# Substitutions in a minibinder for a transcobalamin-like domain

The target is the transcobalamin-like C-terminal domain-containing protein from Aspidochirotida.

Target sequence: MATEDAVVLFTLEVVDLVHGGAPVTYNDVAVKGENLYHAMCQLEAKPGSNFTFQSLLTSYGHYITVINGLSKDDANDNYWTIRIGNLDHWAPVGVDEFYPKQGDKYIFAFTHIKGEHANTVKM

Starting binder: SGLSEGEREELLKEIRPLIEEFLEIISEKVPPQLVINAASRYKRKGITSLEEMRKEFEPALEEFKGYFTEEEIKEILKRFS

Here is the predicted structure of the unmutated complex.
């Protein structure tokens, strides 16, 4: 008997801060007792969503490398990042440790980064 | 079977500076998601000794190897071995 069987509905936003353009918003993304990675898999599988992504499984969890056909770019330090609510608030965990909350908004932001901002990951 | 809360707290005082130094070094070149994922793993992993912690650095660098030169890898491993 699972104690966390309730369906959670959240908003997922995808934005390209490097090349610009309007954000793409996915309303009422559903997940039942699972992490953000599983929610993304479910959204991708949903007919008509047009959401796609690719990931690499590492020993530390899934690394999201492509969203809607836009791939990370190591040469230019352009990477997908995860924000909570707005662009100023970085997620402190990866998609495997991230459990969506009812009514929240999460943002995948394609961001130019010099690779020096790990302050939110301190022990 | 594991450490008591007090024993775990004392162990973390010993290994936290080592982990933070490692994460700081790799964050210069490793993409943010990978740094965040690595940090999260260390927080939830049931490490019971400093020796167990040291065993994690080489596999971590192997996964991040493409972001560093061979010379940089050797220097990092030497520092954290």
């Amino acid at each position: 008997m699972a104690t966390e069987d309730a369906v959670v509905l959240f908003t997922l936003e995808v934005v390209d801060l490097v090349h610009g353009g309007a954000p793409v918003t996915y309303n009422d993304v559903a997940v039942k007792g699972e992490n953000l990675y599983h929610a993304m898999c479910q959204l991708e599988a949903k007919p008509g969503s047009n959401f796609t992504f690719q990931s690499l499984l590492t020993s530390y969890g899934h690394y999201i490398t492509v969203i809607n056909g836009l791939s990370k770019d190591d040469a230019n330090d352009n990477y997908w990042t995860i924000r909570i609510g707005n662009l100023d608030h970085w997620a402190p965990v990866g998609v495997d440790e991230f459990y969506p909350k009812q009514g929240d908004k999460y943002i995948f932001a394609f961001t130019h980064i010099k690779g020096e901002h790990a302050n939110t990951v301190k022990m | 079977s594991g450490l008591s809360e007090g024993e775990r707290e004392e162990l973390l005082k010993e290994i936290r500076p080592l982990i933070e130094e490692f994460l700081e070094i790799i964050s210069e070149k490793v993409p943010p998601q990978l740094v965040i994922n690595a940090a999260s793993r260390y927080k939830r992993k049931g490490i019971t000794s400093l020796e167990e912690m040291r065993k994690e650095f080489e596999p971590a660098l192997e996964e991040f190897k493409g972001y560093f030169t061979e010379e940089e890898i050797k220097e990092i491993l030497k520092r954290f071995s």

Every structure and outcome here is a computed prediction; nothing is measured.

## Trial 1

Q: The binder takes glutamate in place of Leu18, a helix 2 residue with no steady target contact. Is it likely to gain or lose affinity?

A: It is predicted to gain a great deal, and becomes the running best. Glu18 makes no steady contact either, but the binder shifts, bringing its Leu3 against target Trp90 and its Gln33 against target Ile82. The benefit is probably indirect.

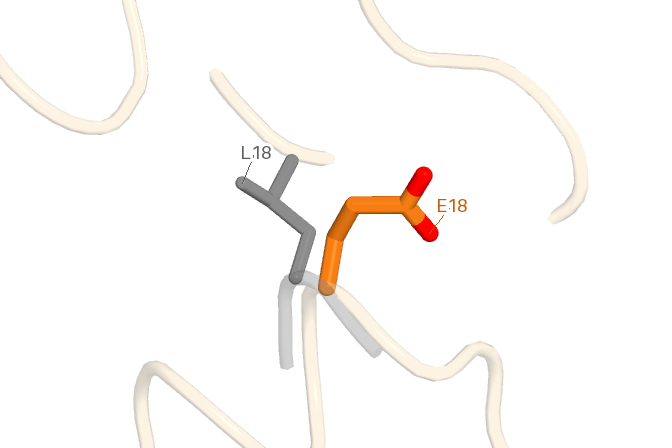
Glutamate (orange) in place of binder Leu18 (gray), with no target residue (blue elsewhere) close enough to draw. Dashes in these pictures mark polar contacts in a single prediction; only those that persist from model to model count as bonds in the text.

## Trial 2

Q: Binder Gly2, in a loop, grazes target Trp90 and Glu116. With glutamate in its place, does the predicted hold differ?

A: Yes, the modelled hold is far weaker. Glu2 finds no steady partner, the binder shifts, and its Leu3 and Pro32 leave target Trp90. A larger, charged residue may fit poorly beside that ring.

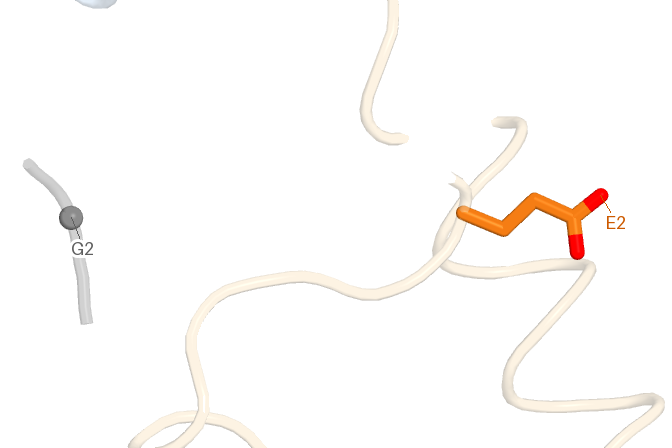
Glutamate in place of binder Gly2, with the old binder laid onto the new pose.

## Trial 3

Q: Binder Asn37, in helix 3, lies against target Tyr60 and hydrogen-bonds to the target's Gly94 backbone. Should I expect lysine in its place to leave binding intact?

A: No, expect a large change for the worse. The variant cannot be placed reliably on the target. Lysine is probably too long for a site that accommodates a short, neutral amide.

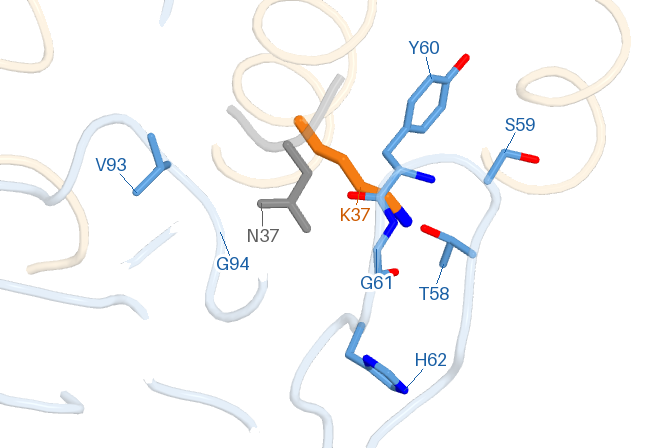
Lysine in place of binder Asn37, laid onto the earlier pose near target Tyr60, His62 and Gly94.

## Trial 4

Q: Binder Tyr67, in helix 4, touches and hydrogen-bonds to target Asp74. I need predicted binding at least as good as the running best. Does glycine in its place clear that bar?

A: No, it is predicted to fall far short. Gly67 has no steady contact, although binder Glu7 gains a hydrogen bond to target His89. Losing the ring probably costs packing, and glycine may also loosen the helix.

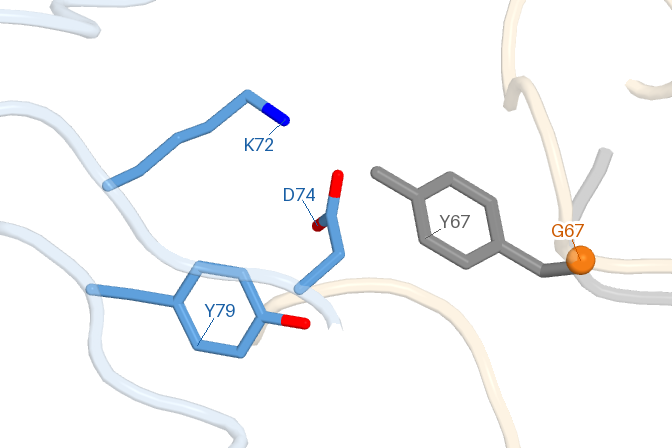
Glycine in place of binder Tyr67, with target Lys72, Asp74 and Tyr79.

## Trial 5

Q: Binder Arg41, in helix 3, rests on target Tyr60 and hydrogen-bonds to the target's Ser59 backbone. Is tyrosine in its place likely to raise or lower affinity?

A: Predicted affinity rises, and Tyr41 joins Glu18 in the running best. It gives up the hydrogen bond but stays against target Tyr60, while binder Leu11 meets target Pro92. An aromatic ring may partner the target's tyrosine better than a flexible, charged chain does.

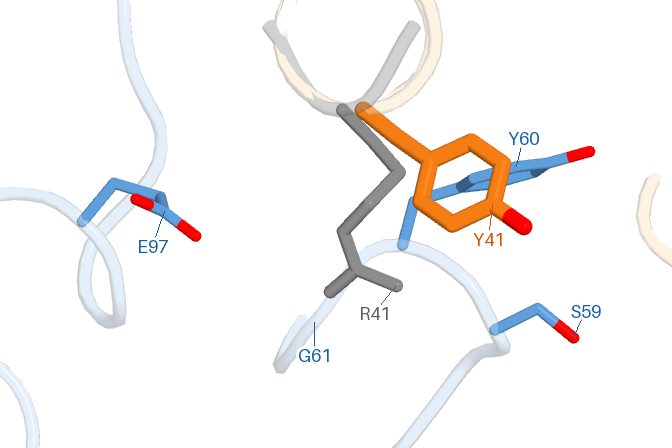
Tyrosine in place of binder Arg41, with target Ser59, Tyr60 and Glu97.

## Trial 6

Q: Binder Glu63, in helix 4, touches target Thr58, Ser59 and Tyr60, hydrogen-bonding to the serine. If we swap in leucine, does the modelled hold change?

A: Not really; the prediction is about the same, and Glu63 stays. Leu63 keeps only target Thr58, while binder Ala60 settles against target Tyr60. Nonpolar packing may offset the lost hydrogen bonding.

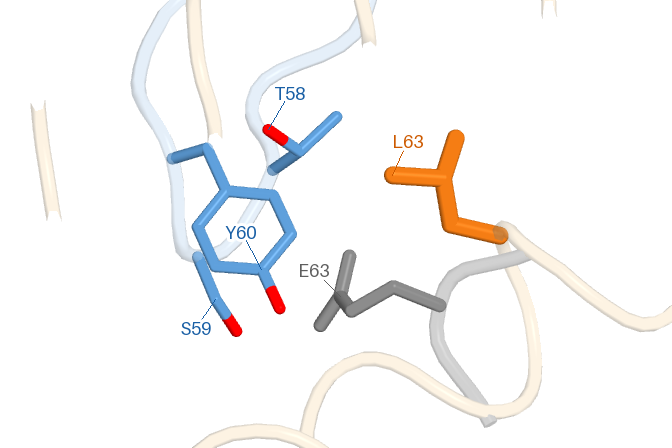
Leucine in place of binder Glu63, with target Thr58, Ser59 and Tyr60.

## Trial 7

Q: Binder Pro59, in helix 4, has no steady target contact. Should I expect lysine in its place to preserve binding or change it?

A: Expect a change for the better; Lys59 enters the running best. It only brushes target Ser59 and Tyr60, and binder Tyr42 loses contact with that tyrosine, so contacts hardly explain the gain. Removing a proline, which interrupts backbone hydrogen bonding, may steady the helix.

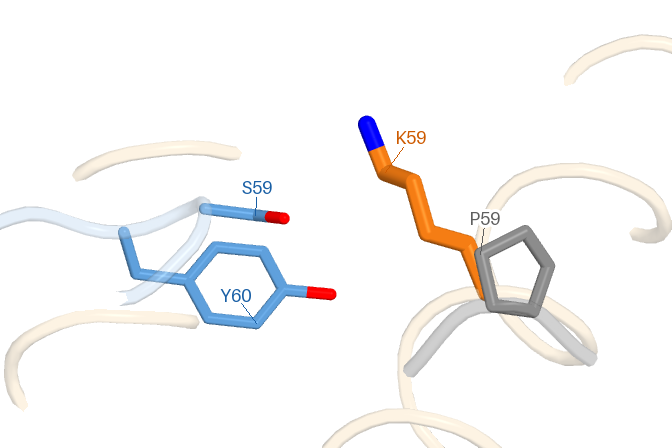
Lysine in place of binder Pro59, with target Ser59 and Tyr60.

## Trial 8

Q: Binder Tyr67 now only skims target Lys72 and Asp74. With phenylalanine in its place, does predicted binding at least equal the running best?

A: No, it is predicted to fall short. Phe67 lightly touches target Asp74 and Tyr79. Since glycine also fares poorly, tyrosine's hydroxyl may matter beside this charged patch, though the faint contacts leave that uncertain.

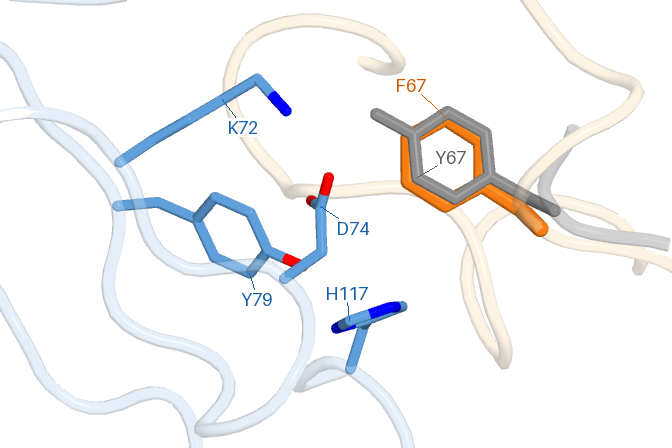
Phenylalanine in place of binder Tyr67, with target Lys72, Asp74 and Tyr79.

## Trial 9

Q: Binder Lys29, in helix 2, has no regular target partner. Is glutamate in its place likely to gain or lose affinity?

A: A large loss is predicted. Glu29 grazes target His117, Ala118 and Val121, and the binder shifts, parting its Glu7 from target His89. Other contacts form, so the cause is unclear; the charge reversal may favor a poorer orientation.

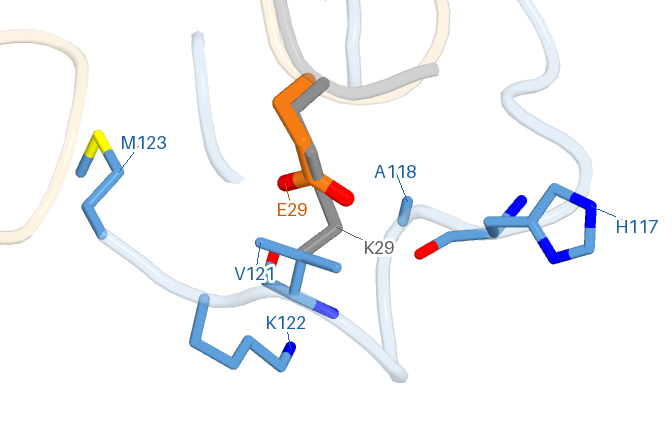
Glutamate in place of binder Lys29, with target His117, Ala118 and Val121.

## Trial 10

Q: Binder Glu28, also in helix 2, lacks steady target contact. If we swap in lysine, is the binder expected to hold on differently?

A: Not really; the predicted hold is much as before, and Glu28 stays. Lys28 finds no partner either, which probably explains why either charge is tolerated.

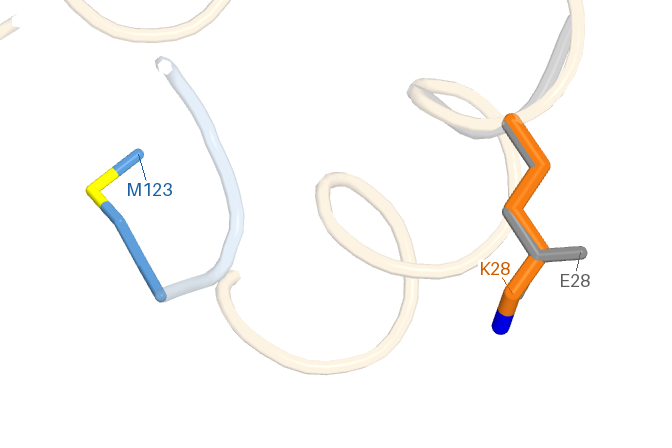
Lysine in place of binder Glu28, with target Met123.

## Trial 11

Q: Binder Glu63 now rests on target Thr58 and hydrogen-bonds to the side chain and backbone of target Ser59. Should I expect lysine in its place to leave binding intact?

A: No, expect a change for the worse. Lys63 bonds to target Ser59 and meets target Tyr60, but loses the backbone bond and the threonine contact. Since leucine is tolerated without hydrogen bonds, the lost threonine packing or the positive charge is the likelier cause.

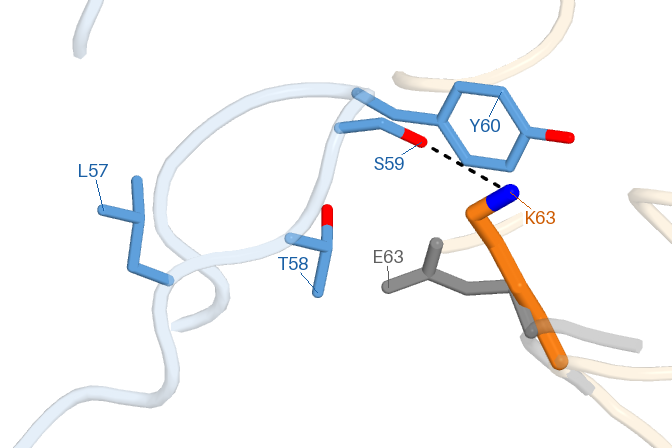
Lysine in place of binder Glu63, with target Thr58, Ser59 and Tyr60.

## Trial 12

Q: Binder Pro31, in the loop before helix 3, sits against target Tyr79. Is isoleucine in its place predicted to meet the standard of the running best?

A: No, predicted binding falls far below it, and no dependable arrangement on the target emerges. A bulkier, branched side chain may crowd this turn.

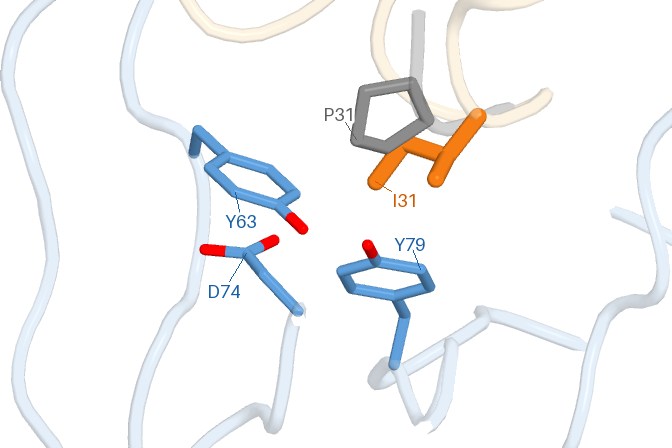
Isoleucine in place of binder Pro31, with target Tyr63, Asp74 and Tyr79.

## Trial 13

Q: Binder Leu34, in helix 3, leans on target Tyr63. Is alanine in its place likely to raise or lower affinity?

A: Predicted affinity drops. Ala34 still meets target Tyr63, but a methyl group probably covers less of the ring than leucine does.

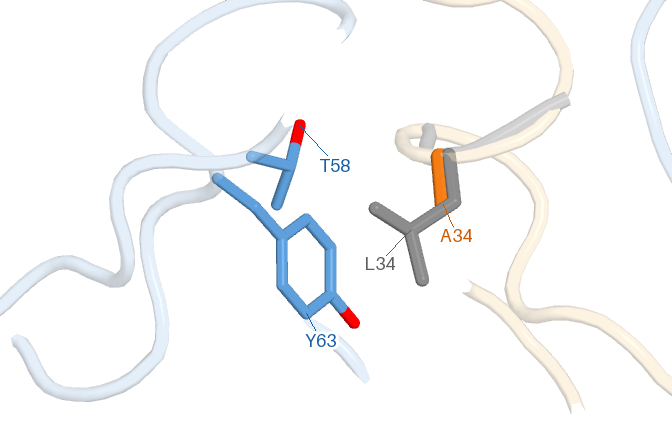
Alanine in place of binder Leu34, with target Thr58 and Tyr63.

## Trial 14

Q: With glycine in place of binder Pro31, which touches target Tyr79, does the modelled hold differ?

A: Not really; it is predicted to be similar, and Pro31 stays. Gly31 just reaches target Tyr63 and Tyr79, while binder Pro32 regains target Trp90. Compactness seems to matter more here than proline's rigidity.

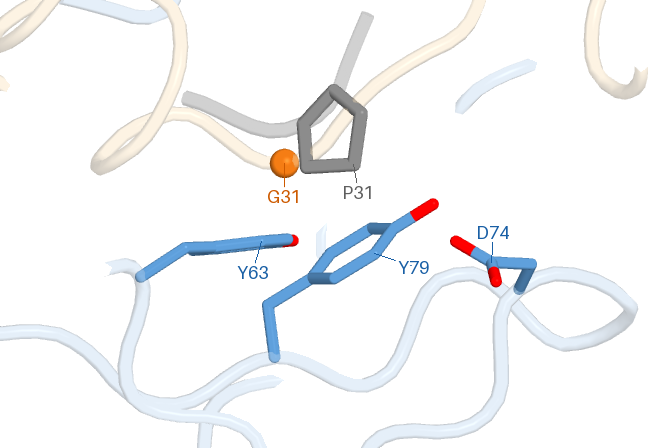
Glycine in place of binder Pro31, with target Tyr63, Asp74 and Tyr79.

## Trial 15

Q: Binder Lys59 brushes target Ser59 and Tyr60. Should I expect arginine in its place to preserve binding or change it?

A: Expect binding to stay intact; the running best keeps Lys59. Arg59 makes the same light contacts. Both residues are positive and comfortable in helices, which may make them interchangeable here.

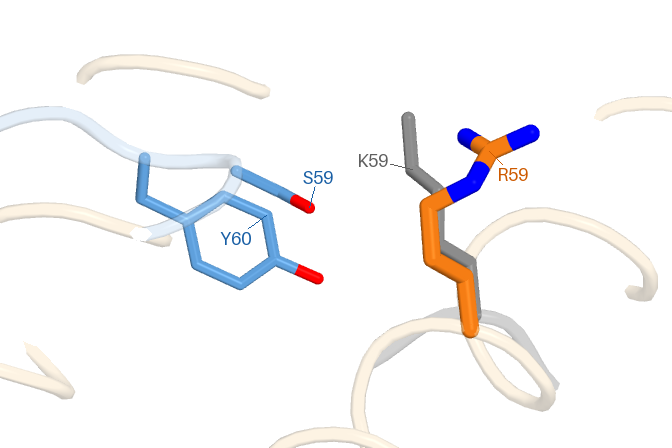
Arginine in place of binder Lys59, with target Ser59 and Tyr60.

## Trial 16

Q: I need to match or beat the running best. Is phenylalanine in place of binder Pro31, which rests on target Tyr79, predicted to clear that bar?

A: No, computed binding falls far short, and the binder's placement is unreliable. Taken with the isoleucine and glycine results, this suggests little room for bulk.

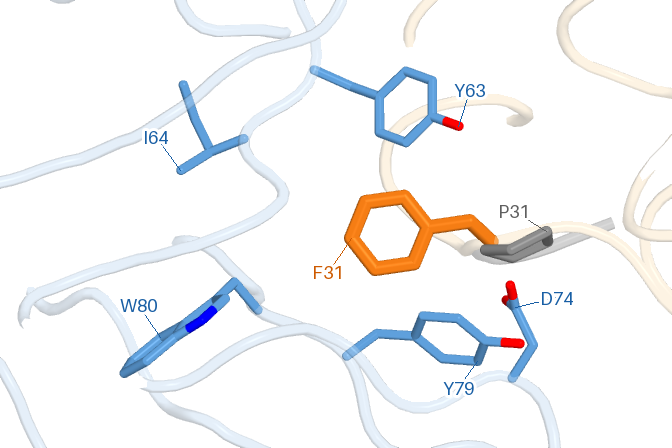
Phenylalanine in place of binder Pro31, with target Tyr63, Tyr79 and Trp80.

## Trial 17

Q: Is phenylalanine in place of binder Leu34, which lies against target Tyr63, likely to gain or lose affinity?

A: It is predicted to lose heavily. Phe34 only grazes target Thr58, Tyr60 and Tyr63, and binder Asn37 loses its bond to target Gly94. With alanine also worse, the site seems to suit leucine's intermediate size and shape.

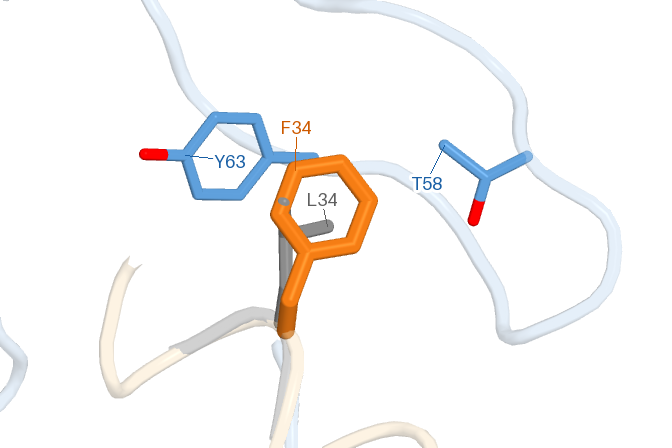
Phenylalanine in place of binder Leu34, with target Thr58 and Tyr63.

## What the predictions favor

The best design carries glutamate in place of Leu18, tyrosine in place of Arg41 and lysine in place of Pro59. It is predicted to bind far better than the start.

Final binder: SGLSEGEREELLKEIRPEIEEFLEIISEKVPPQLVINAASYYKRKGITSLEEMRKEFEKALEEFKGYFTEEEIKEILKRFS

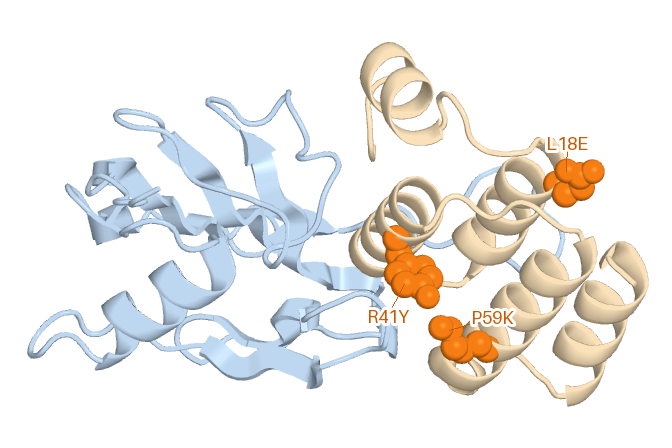
The final complex, with the target pale blue, the binder pale orange and the substituted side chains as orange spheres.

The modelled interface centers on binder helix 3, supported by helix 4. Binder Asn37, Ala38, Tyr41 and Phe64 gather around target Tyr60, binder Gln33 and Leu34 meet target Tyr63, and binder Ile36 covers target Pro92 and Val93.

On the binder, the predictions favor a compact residue at 31, leucine at 34, asparagine at 37, tyrosine at 41 and 67, and glycine at 2. Position 63 accepts glutamate or leucine against target Thr58. Away from the main contacts, they favor glutamate at 18 and lysine or arginine at 59, while 28 tolerates either charge. They argue against bulk at 31, alanine or phenylalanine at 34, lysine at 37 or 63, glycine or phenylalanine at 67, and glutamate at 2 or 29.